User: The target is a heavy metal-binding domain-containing protein from Alphaproteobacteria.

Target sequence: MALIATGNINYPYEVLGVVHATVSRTPTAGGCGNSGGLPIQEAYEEVTQALYDAALASGGDGVIHVGYDYRMSSANLGCNNTQPVFEVYGWGTAIRTTG

Starting antibody Fv: VH: QVQLVQSGAEVKKPGASVKVSCKASGYTFTKYYINWVRQAPRQGLEWMGMIYPKNGVTRYAQKFKDRVTMTRDTSTSTVYMELSSLRSEDTAVYYCARLIFNVFEPTIIDYWGQGTLVTVSS VL: DIVMTQTPLSLSVTPGQPASISCRSSESLVDYSGKNVLYWYLHKPGQPPQLLIYLASNRFSGVPDRFSGSGSGTDFTLKISRVEAEDVGVYYCMQLQGLPATFGGGTKVEIK

A model of the two together, with the target as the first chain:
Amino acid sequence: MALIATGNINYPYEVLGVVHATVSRTPTAGGCGNSGGLPIQEAYEEVTQALYDAALASGGDGVIHVGYDYRMSSANLGCNNTQPVFEVYGWGTAIRTTG
Amino acid sequence: QVQLVQSGAEVKKPGASVKVSCKASGYTFTKYYINWVRQAPRQGLEWMGMIYPKNGVTRYAQKFKDRVTMTRDTSTSTVYMELSSLRSEDTAVYYCARLIFNVFEPTIIDYWGQGTLVTVSS
Amino acid sequence: DIVMTQTPLSLSVTPGQPASISCRSSESLVDYSGKNVLYWYLHKPGQPPQLLIYLASNRFSGVPDRFSGSGSGTDFTLKISRVEAEDVGVYYCMQLQGLPATFGGGTKVEIK
């Protein structure tokens, strides 16, 4: 399993820098119907994976001190009224383990 | 059902290049890495490298770094492995294989393509 | 590179009898979370390699319970409690703790 944590870890590493990612989600695609609720868990999962991908691209093998923020807003998706939009912002410290 | 379907066998002369394709189906193509592993006659398995289809990032074994290029086409869910400056010792069966390596699942190479025989001979 | 050494190079086994294959790594395969990043594959003639055991001791989906993996750190063992005719092939250990991924030299299992 990939190395990702919301705090520090008990394993030697060097710090490579900050990584961040953003994901926006709306009610399910597929048109003007009713879909279920917002895919909130999927948005958090995507942001989490994006943070890890960014660490890999920087030559790292993990992300520590991960944090998230979110907002809800409204967007006009064309067919009708406004629809809620859920945006998740994530950040963390990219590391390379040395142990 | 996950499938990795590779291009057919090839015969090449020394000094040429070969490009083997690996078409993925049955899962979200951009979610998982694809590795390439080969086996020469009467030899063991040898890892060549991997590509992450989401962003195209690659890692190559040092032995192949100067001769191998891995690319992907997300519109066709296909990965390509190109090996240049072929030698007779590159005669092998080349496999693509899916690697699960992400923040939520155990790290596993779980599904393999059928293999592509590449023969390098004068 | 992490060197993987398998023993024995071959086994000839009477059907129904146990088999045991050893794999030793030149470096610890324990990752940051304490898991052993070690895998066992079976390569049958004319087929691609098939995953048997992941993370040292977990059977992959569809693998019969006569296969078991054990060990930690640098020493690992694959056991087949009762070898069957369908178990013939070459067994490989593989590590993913460090890149490049590396395989053991293989252990050929045959039926007497």

Model: All structures and outcomes here are computed rather than measured, and come from assessing the interface of predicted complexes.

User: Numbering sequentially along each chain, with H: for heavy and L: for light, the first mutation is H:Val103 to Met in CDR-H3. Does predicted binding go down?

Model: Yes, it goes down in the prediction, so the starting design remains the parent. Neither version has a reliable placement on the target, so contacts cannot explain why.

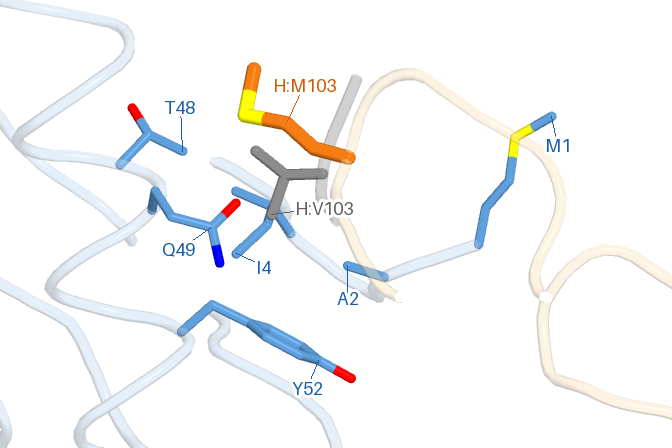
H:Val103 to Met, with the old side chain gray, the new one orange, and target residues including Ile4, Thr48, Gln49 and Tyr52 blue. In every panel, a dashed line is a polar contact in that particular model; the text goes by what most predictions agree on, which may be fewer bonds.

User: Does H:Arg59 to Thr, in CDR-H2, make the antibody stickier?

Model: No, it is predicted to be less sticky, and arginine stays. The docking is too uncertain to assign partners to either residue.

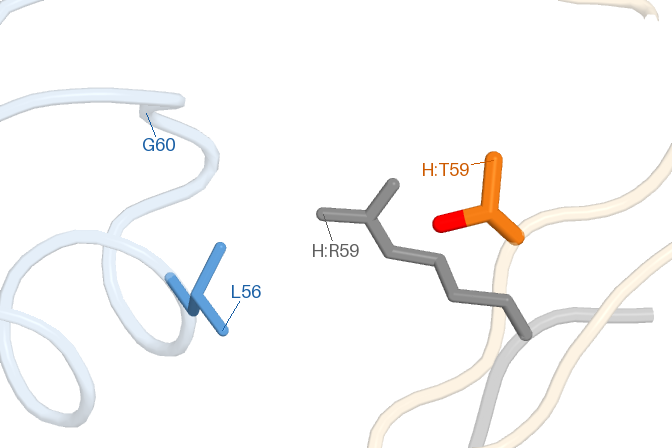
H:Arg59 to Thr, with target Leu56 and Gly60.

User: Does H:Phe104 to Leu, in CDR-H3, make it a better binder?

Model: No, a worse one by prediction. The aromatic ring may matter, though neither model is dependable enough to show how.

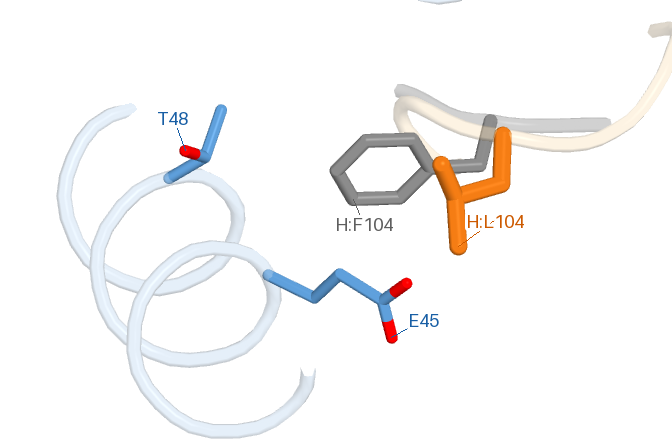
H:Phe104 to Leu, with target Glu45 and Thr48.

User: What is the verdict on H:Pro106 to Trp, in the same loop?

Model: Detrimental to predicted binding. Proline restricts the backbone and tryptophan adds much bulk, but without a settled pose I cannot say which change matters.

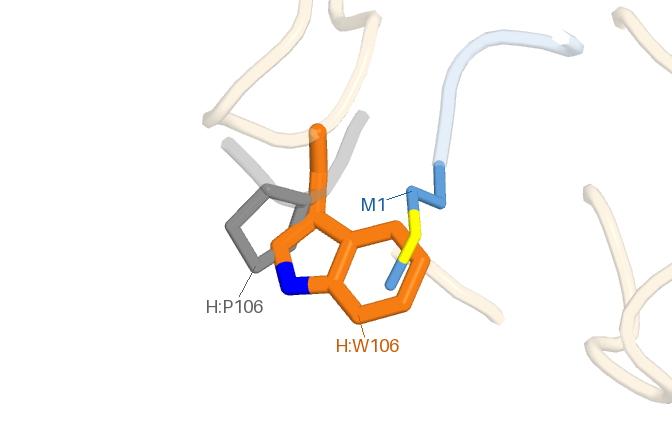
H:Pro106 to Trp, with target Met1.

User: Would H:Tyr33 to Phe, in CDR-H1, compromise the hold on the target?

Model: Unlikely; the hold is predicted to tighten, and this mutant becomes the parent. The complex now has a credible pose, with H:Phe33 against target Leu56. Removing the hydroxyl probably suits that nonpolar neighbor.

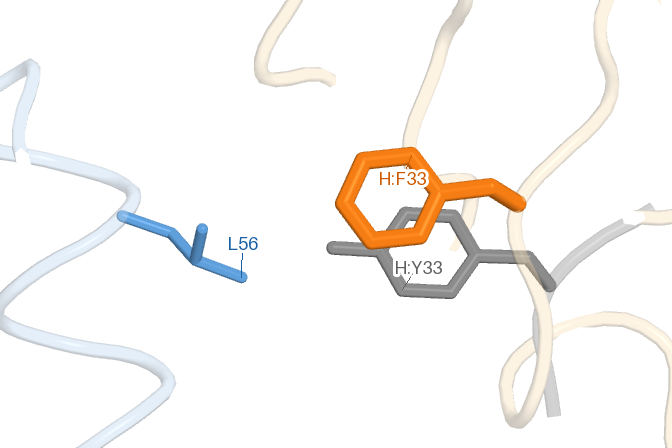
H:Tyr33 to Phe, with target Leu56.

User: In this parent, H:Arg59 hydrogen-bonds to the backbone of target Leu56 and Gly60 and rests against Gly59. After H:Arg59 to Tyr, does binding go down?

Model: Yes, predicted binding falls sharply, and the pose becomes uncertain. Tyrosine presumably cannot replace a guanidinium group that donates hydrogen bonds to several backbone carbonyls at once.

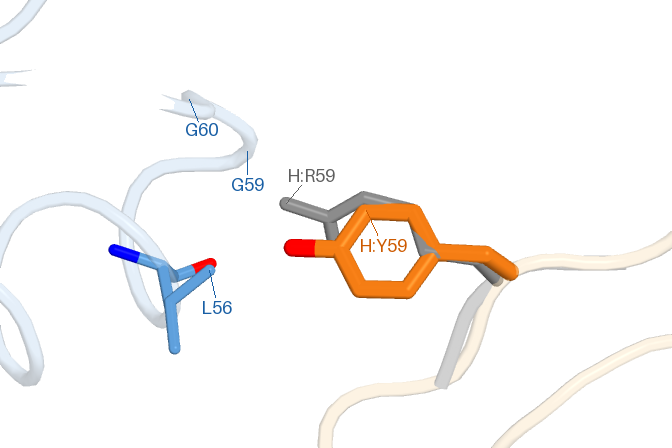
H:Arg59 to Tyr laid onto the parent's pose, with target Leu56, Gly59 and Gly60.

User: Starting from those same contacts, does H:Arg59 to Asn make it stickier?

Model: No, it is modelled as far less sticky, again without a trustworthy pose. Asparagine can donate hydrogen bonds but is probably too short to reach that backbone.

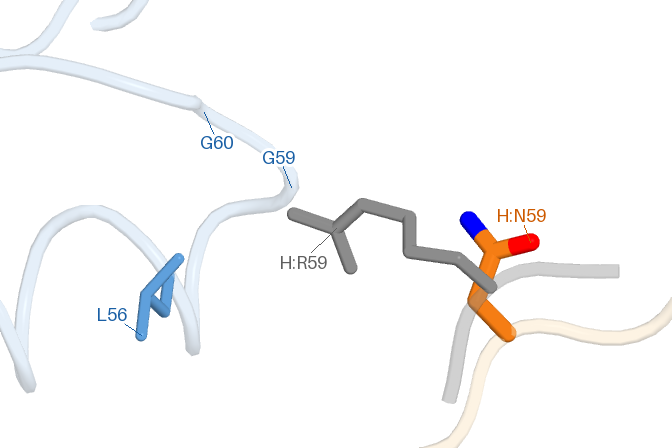
H:Arg59 to Asn, with target Leu56, Gly59 and Gly60.

User: H:Phe104 lies against Glu45 and Thr48 on a target helix. Does H:Phe104 to Tyr make a better binder?

Model: No, the prediction is about the same, so phenylalanine stays. Tyrosine keeps both contacts and adds a hydrogen bond to target Thr48, while H:Arg59 loses touch with target Gly59. The shared ring seems to matter more than the hydroxyl.

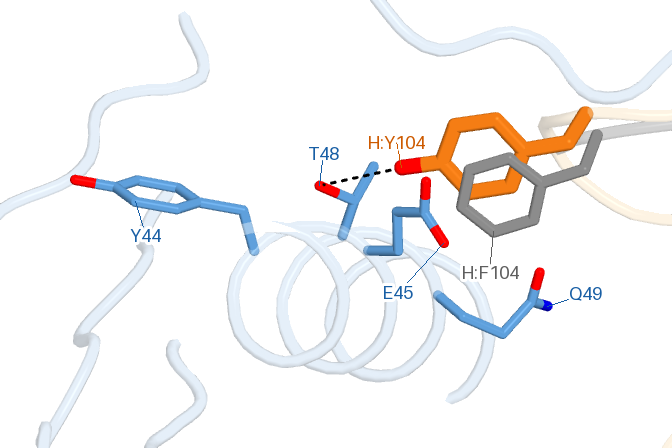
H:Phe104 to Tyr, with target Tyr44, Glu45, Thr48 and Gln49.

User: H:Lys54, in CDR-H2, leans on target Asp53 and forms a salt bridge with it. Verdict on H:Lys54 to Ser?

Model: Detrimental in the prediction, and the antibody no longer docks convincingly. Short, uncharged serine cannot supply the charge pairing, which likely helps position this loop.

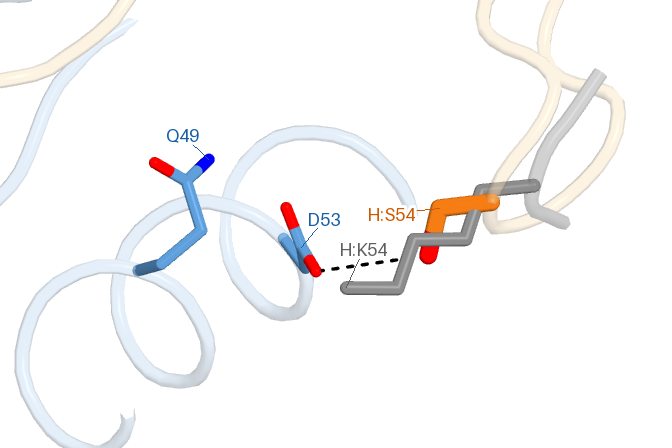
H:Lys54 to Ser, with target Gln49 and Asp53.

User: Its neighbor H:Asn55 only grazes target Asp53 and Ala57. Would H:Asn55 to Ile compromise the hold?

Model: Unlikely; the computed hold tightens, and this mutant, which keeps H:Phe33, is the new parent. Isoleucine settles against both target residues, suggesting that a branched nonpolar side chain covers this helix surface better than a small amide.

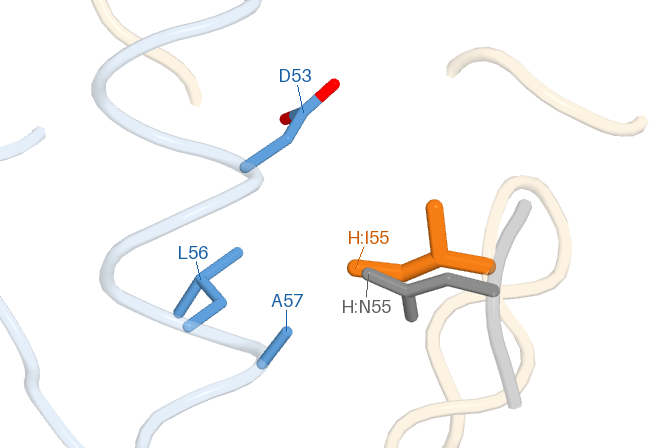
H:Asn55 to Ile, with target Asp53, Leu56 and Ala57.

User: H:Phe33 still sits against target Leu56. After the reverse mutation, H:Phe33 to Tyr, does binding go down?

Model: Yes, it is expected to go down, so phenylalanine stays. Tyrosine only brushes Leu56. H:Val57 also loses target Ala57, and H:Arg59 loses target Gly59 and its bond to the Leu56 backbone. The hydroxyl may shift the fit enough to disturb CDR-H2.

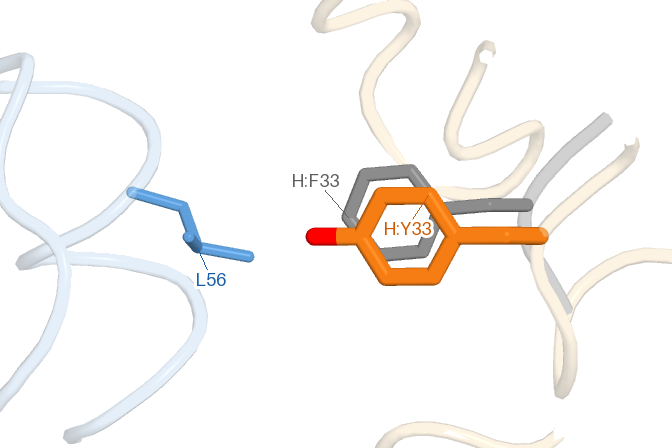
H:Phe33 to Tyr, with target Leu56.

User: H:Phe101, in CDR-H3, contacts target Met1, Ala2 and Tyr52. Does H:Phe101 to His make the antibody stickier?

Model: Yes, stickier by prediction, and this becomes the parent. Histidine stays against target Ala2 and Tyr52 and adds a hydrogen bond to that tyrosine. It gives up Met1, and H:Arg59 slips off target Gly59, but a ring that both packs and hydrogen-bonds apparently outweighs those losses.

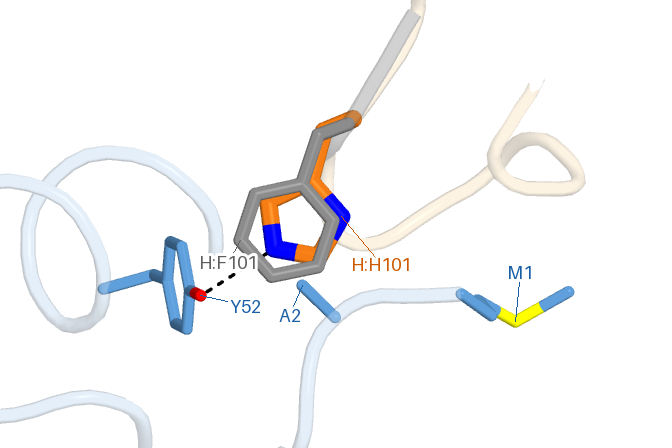
H:Phe101 to His, with target Met1, Ala2 and Tyr52.

User: H:Asn102 shares a backbone-to-backbone hydrogen bond with target Ala2. Does H:Asn102 to Ile make a better binder?

Model: No, predicted binding is much the same, and the parent is kept. The bond disappears, while isoleucine meets target Gln49 and H:Phe104 picks up target Thr48. The gains and the loss may roughly cancel.

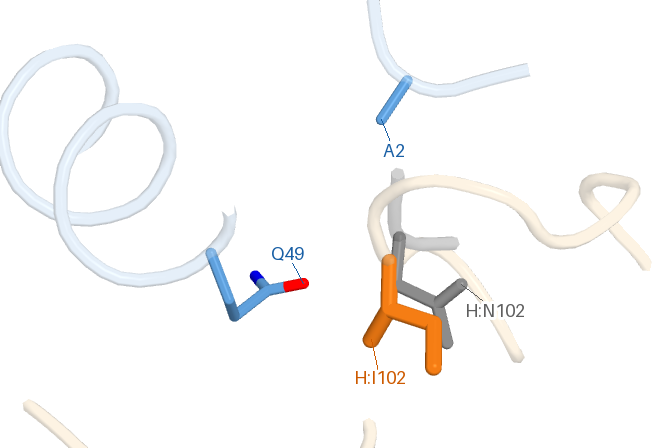
H:Asn102 to Ile, with target Ala2 and Gln49.

User: Further along CDR-H3, H:Thr107 hydrogen-bonds to the backbone of target Met1. Verdict on H:Thr107 to Leu?

Model: Detrimental to modelled binding. Leucine has no hydroxyl and hardly reaches Met1, and H:His101 loses target Ala2. H:Ile55 gains contact with target Ala57 and H:Phe104 with target Thr48, but that seems not to repay the lost polar anchor.

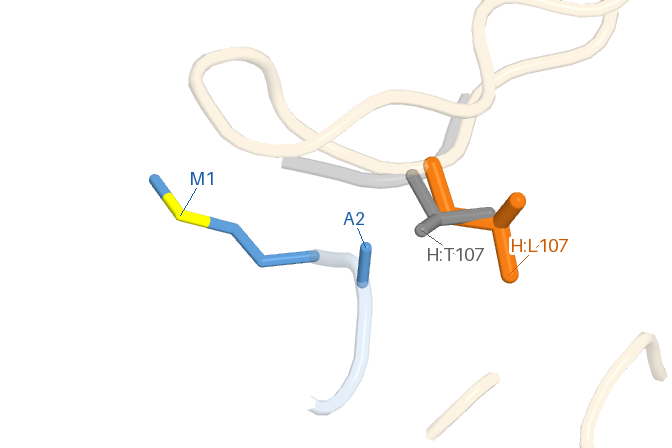
H:Thr107 to Leu, with target Met1 and Ala2.

User: In the current parent, H:Phe104 rests on target Glu45. Would H:Phe104 to Pro compromise the hold?

Model: Yes, the predicted hold weakens. Proline leaves Glu45 and just skims target Met1. H:Asn102 trades its backbone bond with target Ala2 for a hydrogen bond to target Gln49, while H:Val103 loses both its packing and its backbone bond to Gln49. Besides removing the aromatic ring, proline probably reshapes the loop.

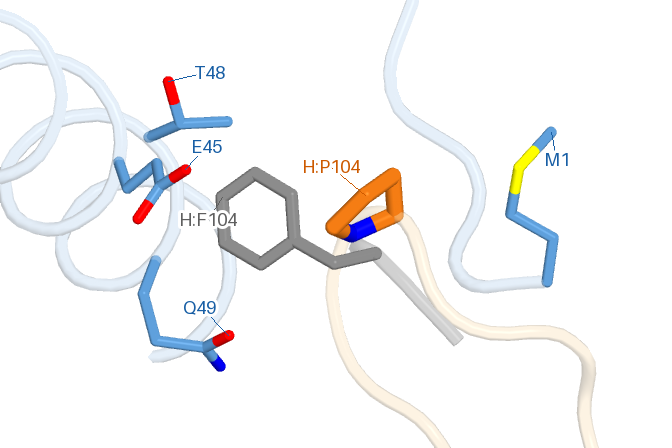
H:Phe104 to Pro, with target Met1, Glu45, Thr48 and Gln49.

User: H:Arg59 still bonds to the backbone of target Leu56 and Gly60. After H:Arg59 to Thr in this parent, does binding go down?

Model: Yes, computed binding drops steeply. Threonine finds no lasting partner, H:Ile55 loses target Asp53, and H:Val57 loses target Ala57. Together with the tyrosine and asparagine mutants, this suggests that arginine's reach and hydrogen bonds hold CDR-H2 in place.

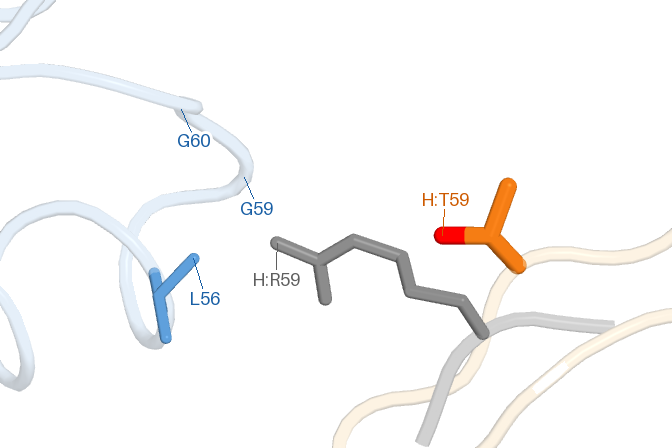
H:Arg59 to Thr, with target Leu56, Gly59 and Gly60.

User: H:Glu105, in CDR-H3, makes only glancing contact with target Met1. Does H:Glu105 to Ile make it stickier?

Model: No, it is predicted to be less sticky. Isoleucine touches Met1 just as lightly, so the contacts do not explain the decline.

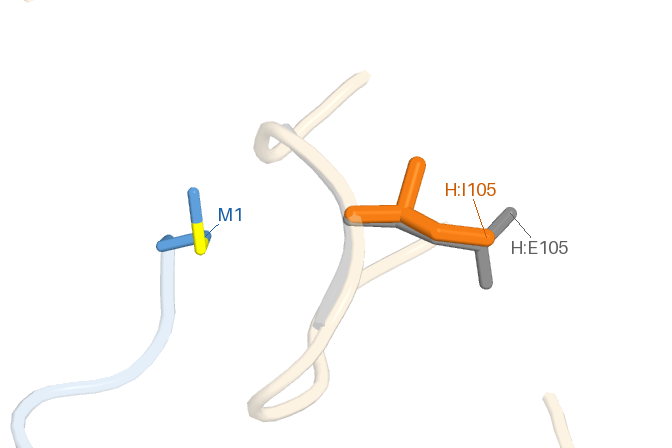
H:Glu105 to Ile, with target Met1.

User: Which design ranks best overall?

Model: The one combining H:Tyr33 to Phe, H:Asn55 to Ile and H:Phe101 to His. Its predicted binding is far better than the starting design's, and its interface is modelled with confidence.

Its sequence: VH: QVQLVQSGAEVKKPGASVKVSCKASGYTFTKYFINWVRQAPRQGLEWMGMIYPKIGVTRYAQKFKDRVTMTRDTSTSTVYMELSSLRSEDTAVYYCARLIHNVFEPTIIDYWGQGTLVTVSS VL: DIVMTQTPLSLSVTPGQPASISCRSSESLVDYSGKNVLYWYLHKPGQPPQLLIYLASNRFSGVPDRFSGSGSGTDFTLKISRVEAEDVGVYYCMQLQGLPATFGGGTKVEIK

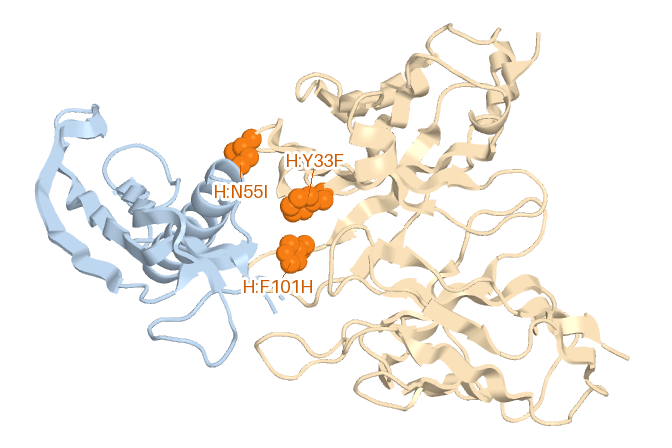
The whole final complex, with the target pale blue, the antibody pale orange, and side chains that differ from the start as orange spheres.

User: What does this target want from a binder?

Model: Around target Asp53, Leu56 and Ala57, the predictions favor close packing from H:Phe33, H:Ile55 and H:Val57, secured by polar anchors. H:Lys54 offers Asp53 a positive charge, H:Tyr52 hydrogen-bonds to it, and H:Arg59 reaches the target backbone at Leu56 and Gly60.

In CDR-H3, they favor compact H:Val103 among target Ile4, Thr48, Gln49 and Tyr52, an aromatic ring at H:104 beside target Glu45, and the polar ring of H:His101 at target Tyr52. The target's N-terminal backbone bonds with H:Thr107, H:Asn102 and L:Tyr32, while L:Gln97 bonds to target Tyr11, although no mutant tests the light chain.

The predictions tolerate isoleucine at H:102 and tyrosine at H:104. They disfavor replacing H:Arg59 most strongly, and also argue against a hydroxyl at H:33, serine at H:54, methionine at H:103, leucine or proline at H:104, and the bulky hydrophobic residues tried at H:105 through H:107.